Mutational analysis of a minibinder designed against an Actinomycetospora Dabb family protein

Target, possibly a single domain of the full protein: MSVTHVVTFTWVEGTTPETVENIRARLQGWIDRGEGLDGLTAWHGGSDLGLAAGNAAFGVSATCVDRAAYVRYRDHPEHRAIISEHIAPHIATRSAVQFEHAS

Starting minibinder, 92 residues: GSQSEEEIKEFLELFDKAIKWEEKLDVDEELKEKFEKYRERELKRGKLNDAFIFYLLALYYYLIKYLEKNGQEEDRKAAKAIYDELWEKYSI

Backbone model:
Amino acid sequence: MSVTHVVTFTWVEGTTPETVENIRARLQGWIDRGEGLDGLTAWHGGSDLGLAAGNAAFGVSATCVDRAAYVRYRDHPEHRAIISEHIAPHIATRSAVQFEHAS
Amino acid sequence: GSQSEEEIKEFLELFDKAIKWEEKLDVDEELKEKFEKYRERELKRGKLNDAFIFYLLALYYYLIKYLEKNGQEEDRKAAKAIYDELWEKYSI
Repeated sequence: MSVTHVVTFTWVEGTTPETVENIRARLQGWIDRGEGLDGLTAWHGGSDLGLAAGNAAFGVSATCVDRAAYVRYRDHPEHRAIISEHIAPHIATRSAVQFEHAS
Repeated sequence: GSQSEEEIKEFLELFDKAIKWEEKLDVDEELKEKFEKYRERELKRGKLNDAFIFYLLALYYYLIKYLEKNGQEEDRKAAKAIYDELWEKYSI
């Protein structure tokens, strides 16, 4: 059973568009290099489009072939570094889900 | 989710442990100032929320990195244990 992780964020007051673009680019760069991410089959991330009221500000979706691949993605050293150094200081709220599905 | 009194107490105990442990660390002045600034801010708020949790995550990540270069292995392991608990509960 595949595992899809979805997370959304809102940002603390004073977070600039430049900061958010740096976050997006760092995450995308990590994914594009792809080292140690065996079993990650799809990844998308970016800012909310503003198409509805009440939306979060930023979202990430990651699909993995199984729970073990999800744990490798979650606990990847570069993931920890990007989250801890560049994202965590700016998070006002976080909401997330992981669910199983057929591939 | 809503915060309970138990959840708030658990996080304040973690913060108190971090303060007491930080007082024993042989770390440079820049890192000490960063800890003090974060501690003052979060103690004034008195509430558990996502912003506080993720700020604490970031703080412990930097502490681990500092201790890898400049500290005792036992202190690094203690910081990592706290970081790992936060990471597994609140990771992205």

The site comprised a helical stretch of the target around Arg74 to Glu85, the following loop from Ala88 to Ile91, and strand residues including Val7, Phe9 and Ala92 to Arg94. The binder faced it with its third and fourth helices and its C-terminal tail. All structures, and every gain, loss or absence of change described here, were computed rather than measured. Each variant was built from and compared with the best design so far, called the parent. Residues belong to the binder unless assigned to the target.

Variant 1. Asn49→Ser altered a loop residue just before helix 3 that had no persistent contact with the target. The variant was predicted to bind better and became the parent. Ser49 made no lasting contact either, so the interface did not explain the gain. Serine often caps the start of a helix and may have steadied helix 3.

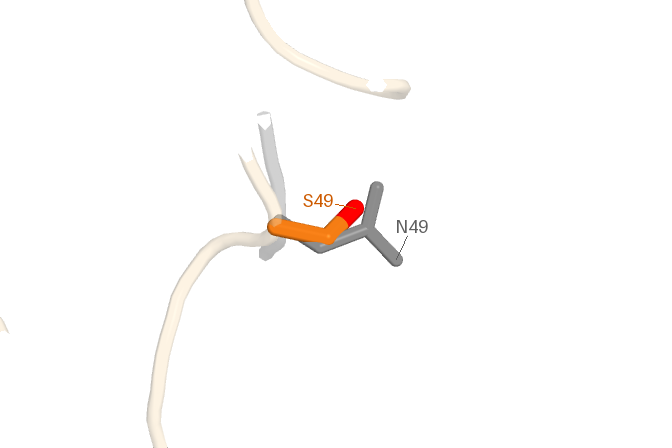
Asn49→Ser, with no target residue near enough to draw; close-ups show the old side chain in gray, the new one in orange and target residues in blue. Dashes in these pictures mark polar contacts in a single prediction; the text goes by what most predictions agree on, which may be fewer bonds.

Variant 2. Ser91→Pro replaced a tail residue that lay against target Arg74 and hydrogen-bonded through its backbone to target Arg94. Predicted affinity was essentially unchanged, and the parent was retained. Pro91 kept the backbone bond but lost the Arg74 contact, and Ile92 left target Val7. The surviving bond needed no particular side chain, which may explain the tolerance.

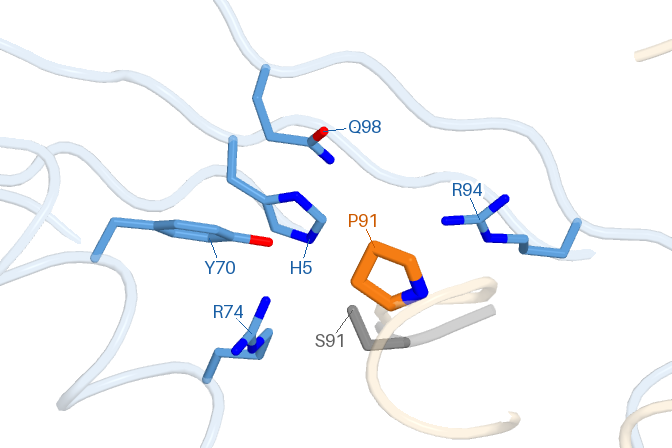
Ser91→Pro with target His5, Tyr70, Arg74, Arg94 and Gln98.

Variant 3. Ile8→Tyr, Tyr55→Met and Ala58→Ser were introduced together. Ile8, in helix 1, lay outside the interface; in helix 3, Tyr55 grazed target Ala88 and Ala58 rested on target Pro89. The calculation favored the combination, and all three mutations were carried forward. Tyr8 stayed clear of the target, Met55 still only brushed Ala88, and Ile92 lost its contact with target Val7. Ser58 remained against Pro89 and added a hydrogen bond to the backbone of target Ser84. A small hydroxyl reaching the backbone was a plausible source of the gain, but no mutation was tested alone.

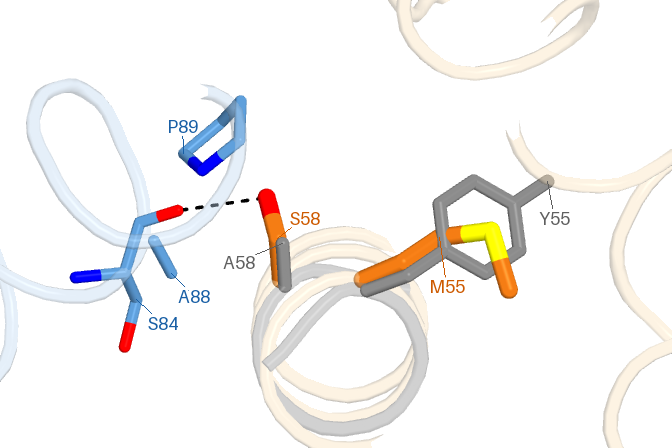
Ala58→Ser and Tyr55→Met with target Ser84, Ala88 and Pro89.

Variant 4. Glu30→Val in helix 2 was combined with Leu57→Asp and Tyr61→Arg in helix 3. Glu30 had only marginal contact with target His90, as did Leu57 with target Ile83 and Ser84. Tyr61 lay across target Ala81, Ser84 and Glu85 and hydrogen-bonded to Glu85. The variant was predicted to bind far more weakly and was discarded. No reliable bound arrangement emerged, so new contacts could not be assigned. Replacing a leucine and an aromatic ring with charged groups may have disrupted helix 3 and its binding face, although the individual effects were not separable.

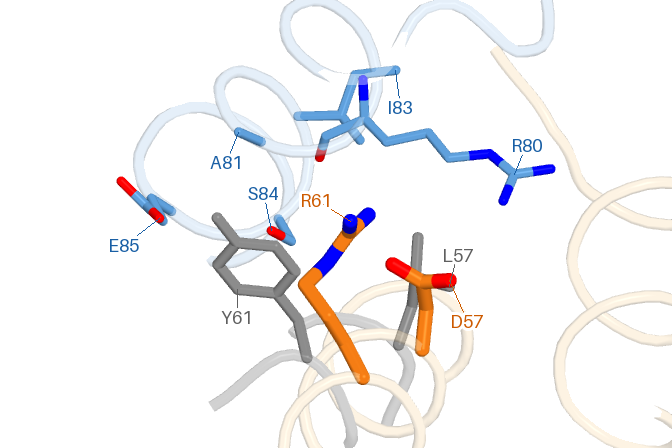
Tyr61→Arg and Leu57→Asp with target Arg80, Ala81, Ile83, Ser84 and Glu85.

Variant 5. Asp50→Pro, Tyr83→Ser and Tyr90→Asp were made together. Asp50, in helix 3, touched target Thr93 and hydrogen-bonded to the backbone of target Arg94. In helix 4, Tyr83 leaned on target Arg80 and hydrogen-bonded to target Ser84, while Tyr90 skimmed target Arg94. Predicted affinity was lower, and the parent stood. Pro50 touched Arg94 without the hydrogen bond, and Ser83 and Asp90 had no lasting contacts. The backbone pairing of Ala51 with target Ala92 and the bond from Trp87 to target Asp75 also disappeared. Ser58 shifted from target Pro89 toward Ser84, and Phe54 gained contact with target Ile83. The lost hydrogen bonds probably outweighed the new packing, but no single mutation could be blamed.

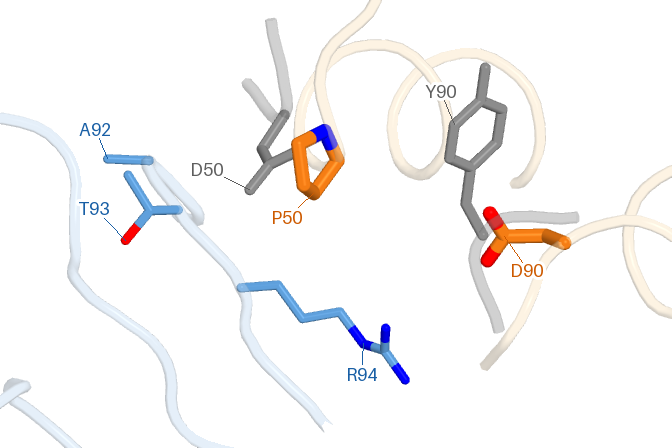
Asp50→Pro and Tyr90→Asp with target Ala92, Thr93 and Arg94.

Variant 6. Tyr61→Gln changed only the residue spanning target Ala81, Ser84 and Glu85. The calculation strongly disfavored it, and it was not kept. Gln61 still touched Ser84 and Glu85 and still hydrogen-bonded to Glu85, but no longer reached Ala81. Lys80 also came close to target Arg80, bringing like charges together. The hydrogen bond was apparently insufficient without the broad, flat surface of the ring.

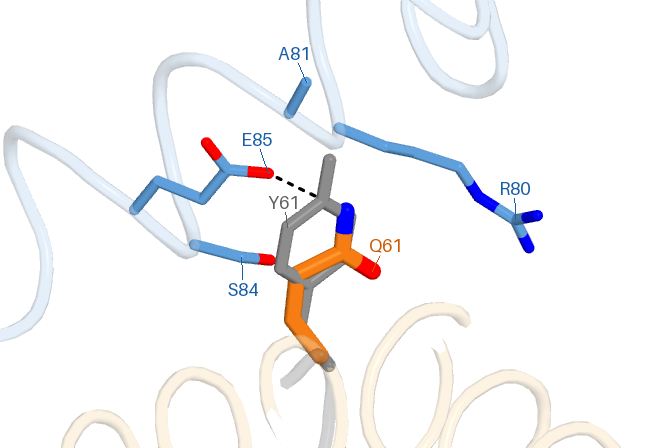
Tyr61→Gln with target Arg80, Ala81, Ser84 and Glu85.

Variant 7. Tyr83→Asp substituted the ring that lay along target Arg80 and hydrogen-bonded to target Ser84. This variant was predicted to bind much worse and was dropped. Asp83 formed a salt bridge with Arg80 in place of the tyrosine's contacts. Ser58 left target Pro89 and Tyr62 left target Glu85, while Asp50, Trp87 and Ile92 gained contacts with target Arg94, Arg74 and Val7, respectively. An exposed salt bridge competes with water and probably could not replace the packing and hydrogen bond of tyrosine, both of which were also missing with serine in variant 5.

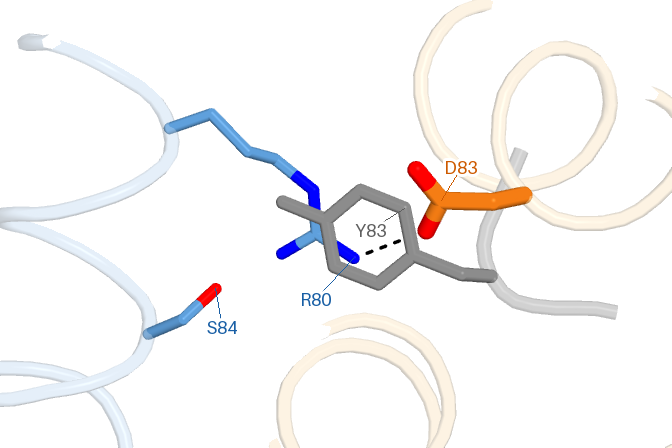
Tyr83→Asp with target Arg80 and Ser84.

Variant 8. Glu30→Ile altered the helix 2 residue that lightly brushed target His90. The calculation was indifferent to it, and the parent remained. Ile30 had no persistent target contact, suggesting that this position contributed little. Its tolerance of a branched hydrophobic residue also made Val30 a less likely cause of the loss in variant 4.

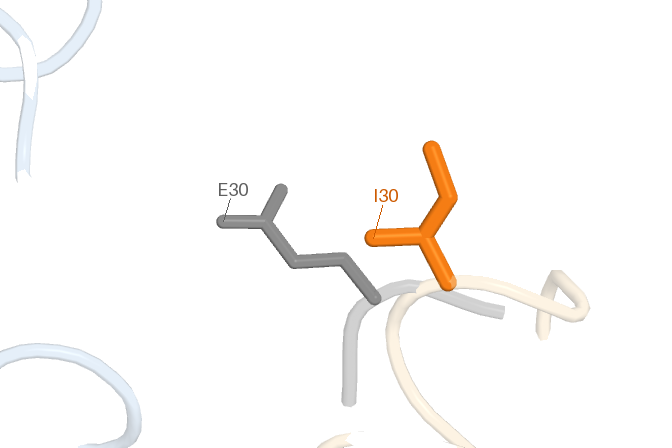
Glu30→Ile, with the old binder overlaid on the new pose and no target residue near enough to draw.

Variant 9. Asp84→Gln neutralized a helix 4 residue that formed a salt bridge with target Arg80. The variant was predicted to bind about as well as the parent and was not adopted. Gln84 hydrogen-bonded to Arg80 instead, while Tyr83 lost its packing against that arginine. A neutral polar partner seemed to serve as well as a charged one here.

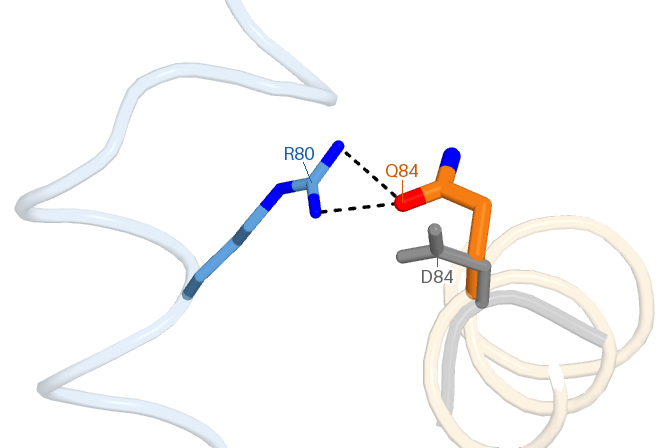
Asp84→Gln with target Arg80.

Variant 10. Tyr61→Met placed a flexible, nonpolar side chain where the ring had covered target Ala81, Ser84 and Glu85 and bonded to Glu85. Predicted affinity fell, so the parent was kept. Met61 touched only Ser84. Tyr62 gained a hydrogen bond to the backbone of Glu85, Lys65 settled against Glu85, and Ile92 regained target Val7, without making up the deficit. The penalty was smaller than with glutamine, but both replacements lost Ala81, suggesting that neither polarity nor hydrophobicity could stand in for the shape of tyrosine.

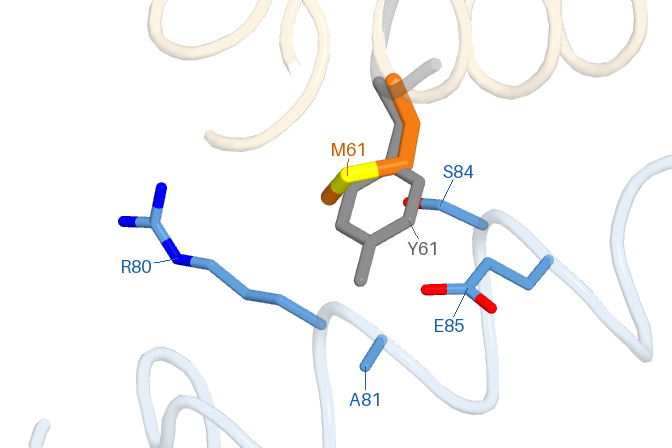
Tyr61→Met with target Arg80, Ala81, Ser84 and Glu85.

Variant 11. Tyr62→His changed the adjacent helix 3 residue, which rested against target Glu85. No appreciable difference in affinity was predicted, and the parent stayed. His62 kept that contact, so a smaller ring appeared sufficient. Ile92 touched target Val7, Tyr83 lost its packing against target Arg80, and Tyr61 lost its hydrogen bond to Glu85. That last loss, without an evident penalty, supported the inference that Tyr61 mattered mainly for its packing.

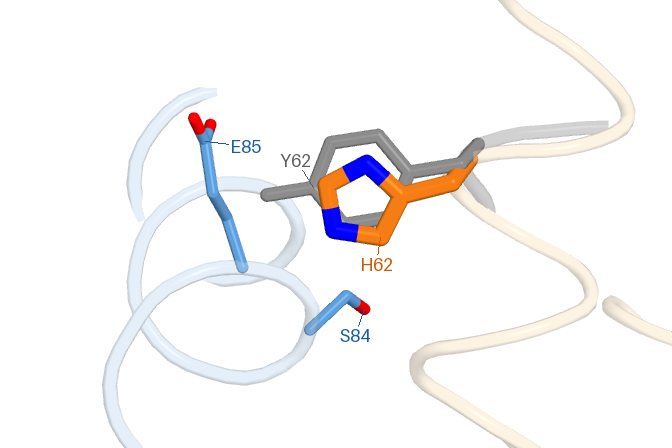
Tyr62→His with target Ser84 and Glu85.

Variant 12. Ile92→Ser altered the C-terminal residue, which in this parent only grazed target His5, Tyr70 and Arg94. The mutation was computed to be neutral and was not carried forward. Ser92 retained just a slight contact with Arg94. The tail was probably too loosely seated in this parent for its hydrophobic side chain to matter much.

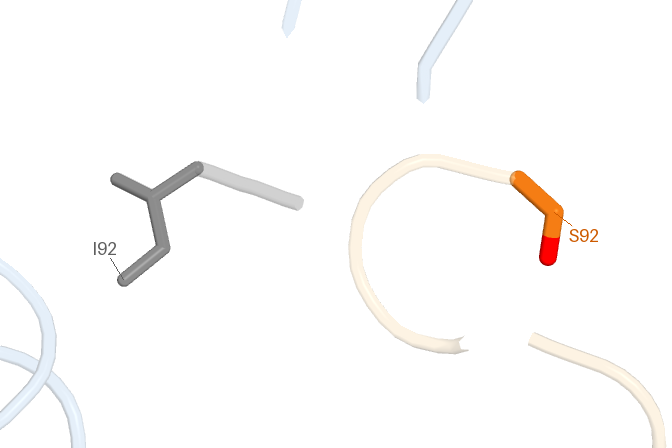
Ile92→Ser, with the old binder overlaid on the new pose and no target residue near enough to draw.

Variant 13. Asp50→Asn removed the charge from the residue that touched target Thr93 and hydrogen-bonded to the backbone of target Arg94. Predicted affinity stayed level, leaving the parent in place. Asn50 preserved both interactions, while Trp87 gained contact with target His79 and Ile92 with target Val7. The position seemed to call for a short hydrogen-bonding side chain, charged or not, which the proline of variant 5 could not supply.

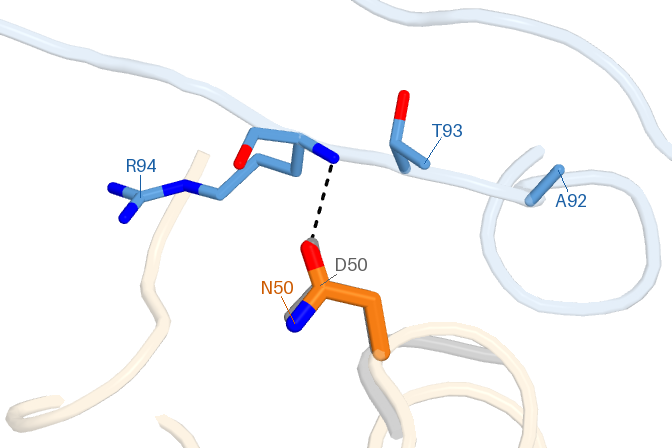
Asp50→Asn with target Ala92, Thr93 and Arg94.

Variant 14. Leu57→Pro changed a residue within helix 3 that made only glancing contact with target Ile83 and Ser84. Binding was predicted to be much weaker, and the variant was rejected. Pro57 just brushed Ser84. Ala51 lost its backbone pairing with target Ala92, Ser58 shifted from target Pro89 toward Ser84, and Lys80 approached the like charge of target Arg80. Proline lacks the amide hydrogen that a helix needs and probably distorted helix 3. Aspartate, present here in variant 4, is also a poor helix former, consistent with a structural role for Leu57.

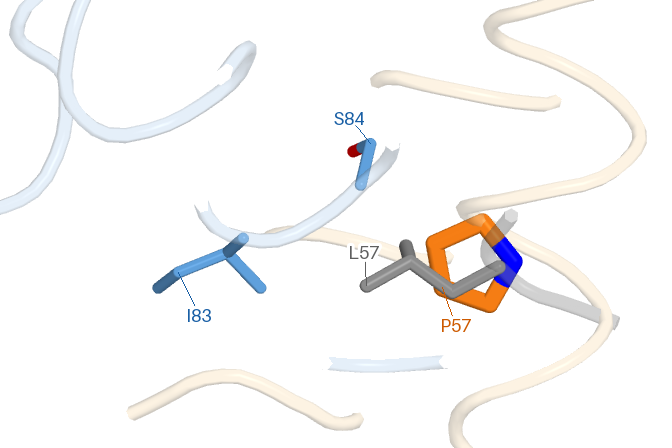
Leu57→Pro with target Ile83 and Ser84.

Variant 15. Glu30→Met and Lys34→Asn in helix 2 were combined with Asp50→Asn. Glu30 skimmed target His90, Lys34 skimmed target Val12, Pro89 and His90, and Asp50 engaged target Thr93 and the Arg94 backbone. The calculation neither favored nor disfavored the set, so the parent was unchanged. Met30 and Asn34 made no lasting contacts, Asn50 behaved as before, and Tyr38 came to rest on target Val12. The result fitted a peripheral role for positions 30 and 34, although offsetting effects could not be excluded.

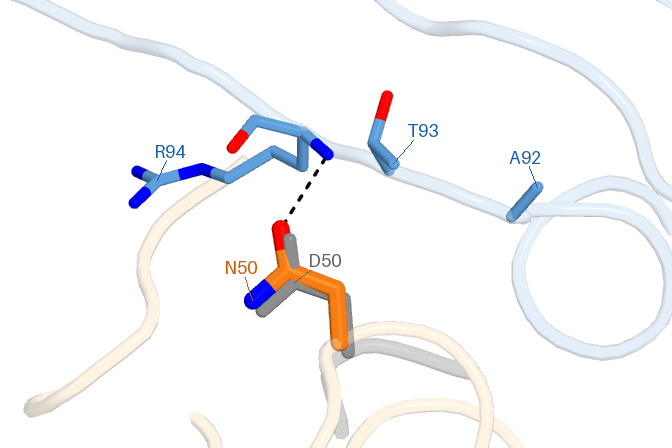
Asp50→Asn with target Ala92, Thr93 and Arg94.

Variant 16. Tyr38→Gln replaced a helix 2 residue that had no persistent target contact in the parent. The variant was predicted to bind far more tightly and became the new parent. Gln38 also stayed off the target, and the only contact change noted was the return of Ile92 to target Val7. That contact had also appeared in neutral and disfavored variants, so it did not explain the gain. An indirect effect on the packing of the binder's own helices was possible.

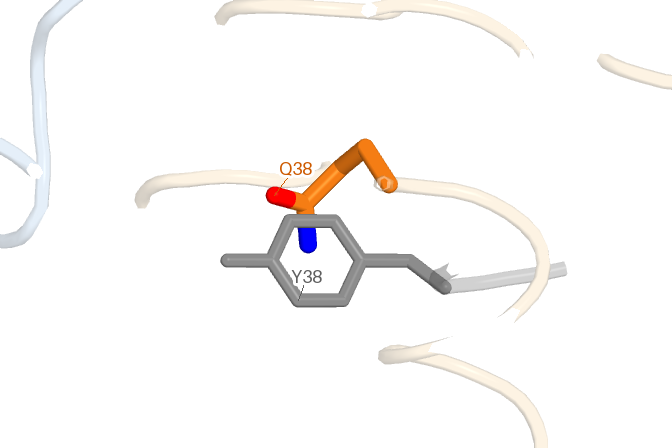
Tyr38→Gln, with no target residue near enough to draw.

Variant 16 was the best design overall. It carried Ile8→Tyr, Tyr38→Gln, Asn49→Ser, Tyr55→Met and Ala58→Ser, had a confidently modelled interface, and was predicted to bind far better than the starting design.

Final sequence: GSQSEEEYKEFLELFDKAIKWEEKLDVDEELKEKFEKQRERELKRGKLSDAFIFMLLSLYYYLIKYLEKNGQEEDRKAAKAIYDELWEKYSI

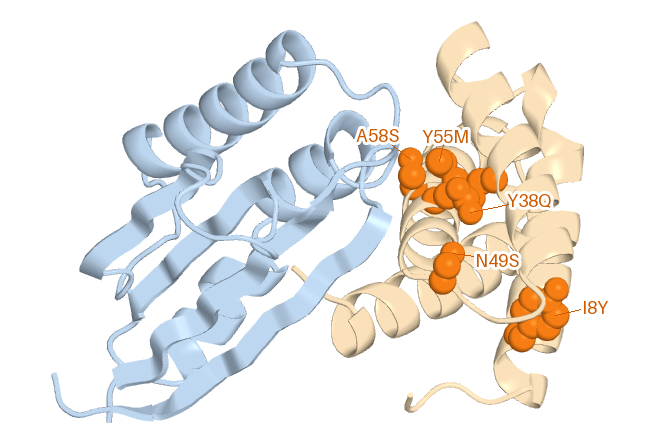
The final complex, with the target in pale blue, the binder in pale orange and side chains that differ from the start as orange spheres.

Taken together, the predictions favored tyrosines against the target's helical stretch: Tyr61 across target Ala81, Ser84 and Glu85, and Tyr83 against target Arg80 and Ser84. They accepted aspartate or asparagine at position 50, aspartate or glutamine at 84, and tyrosine or histidine at 62. A serine at 58, bonded to the target Ser84 backbone, was favored as part of a combination.

Other contacts in the final model involved residues that were never varied, so their importance was inferred from structure alone. Phe54 covered target Ala88, Ile91 and Arg94, and Ala51 paired with the target Ala92 backbone. Trp87 lay among target Arg74, His79, Arg80 and Ile83 and hydrogen-bonded to Asp75. Leu31 joined Met55 on target Pro89, and Glu88 formed a salt bridge with target Arg74. Ile92 reached target Val7, Phe9 and Ile83, although serine had been tolerated there in an earlier parent.

The calculations disfavored proline in the middle of helix 3 and the exchange of Tyr61 or Tyr83 for non-aromatic residues, even when these offered a hydrogen bond or salt bridge. They favored keeping those rings and a helix-forming Leu57, together with Gln38 and Ser49, polar residues that improved predicted binding without lasting contact with the target.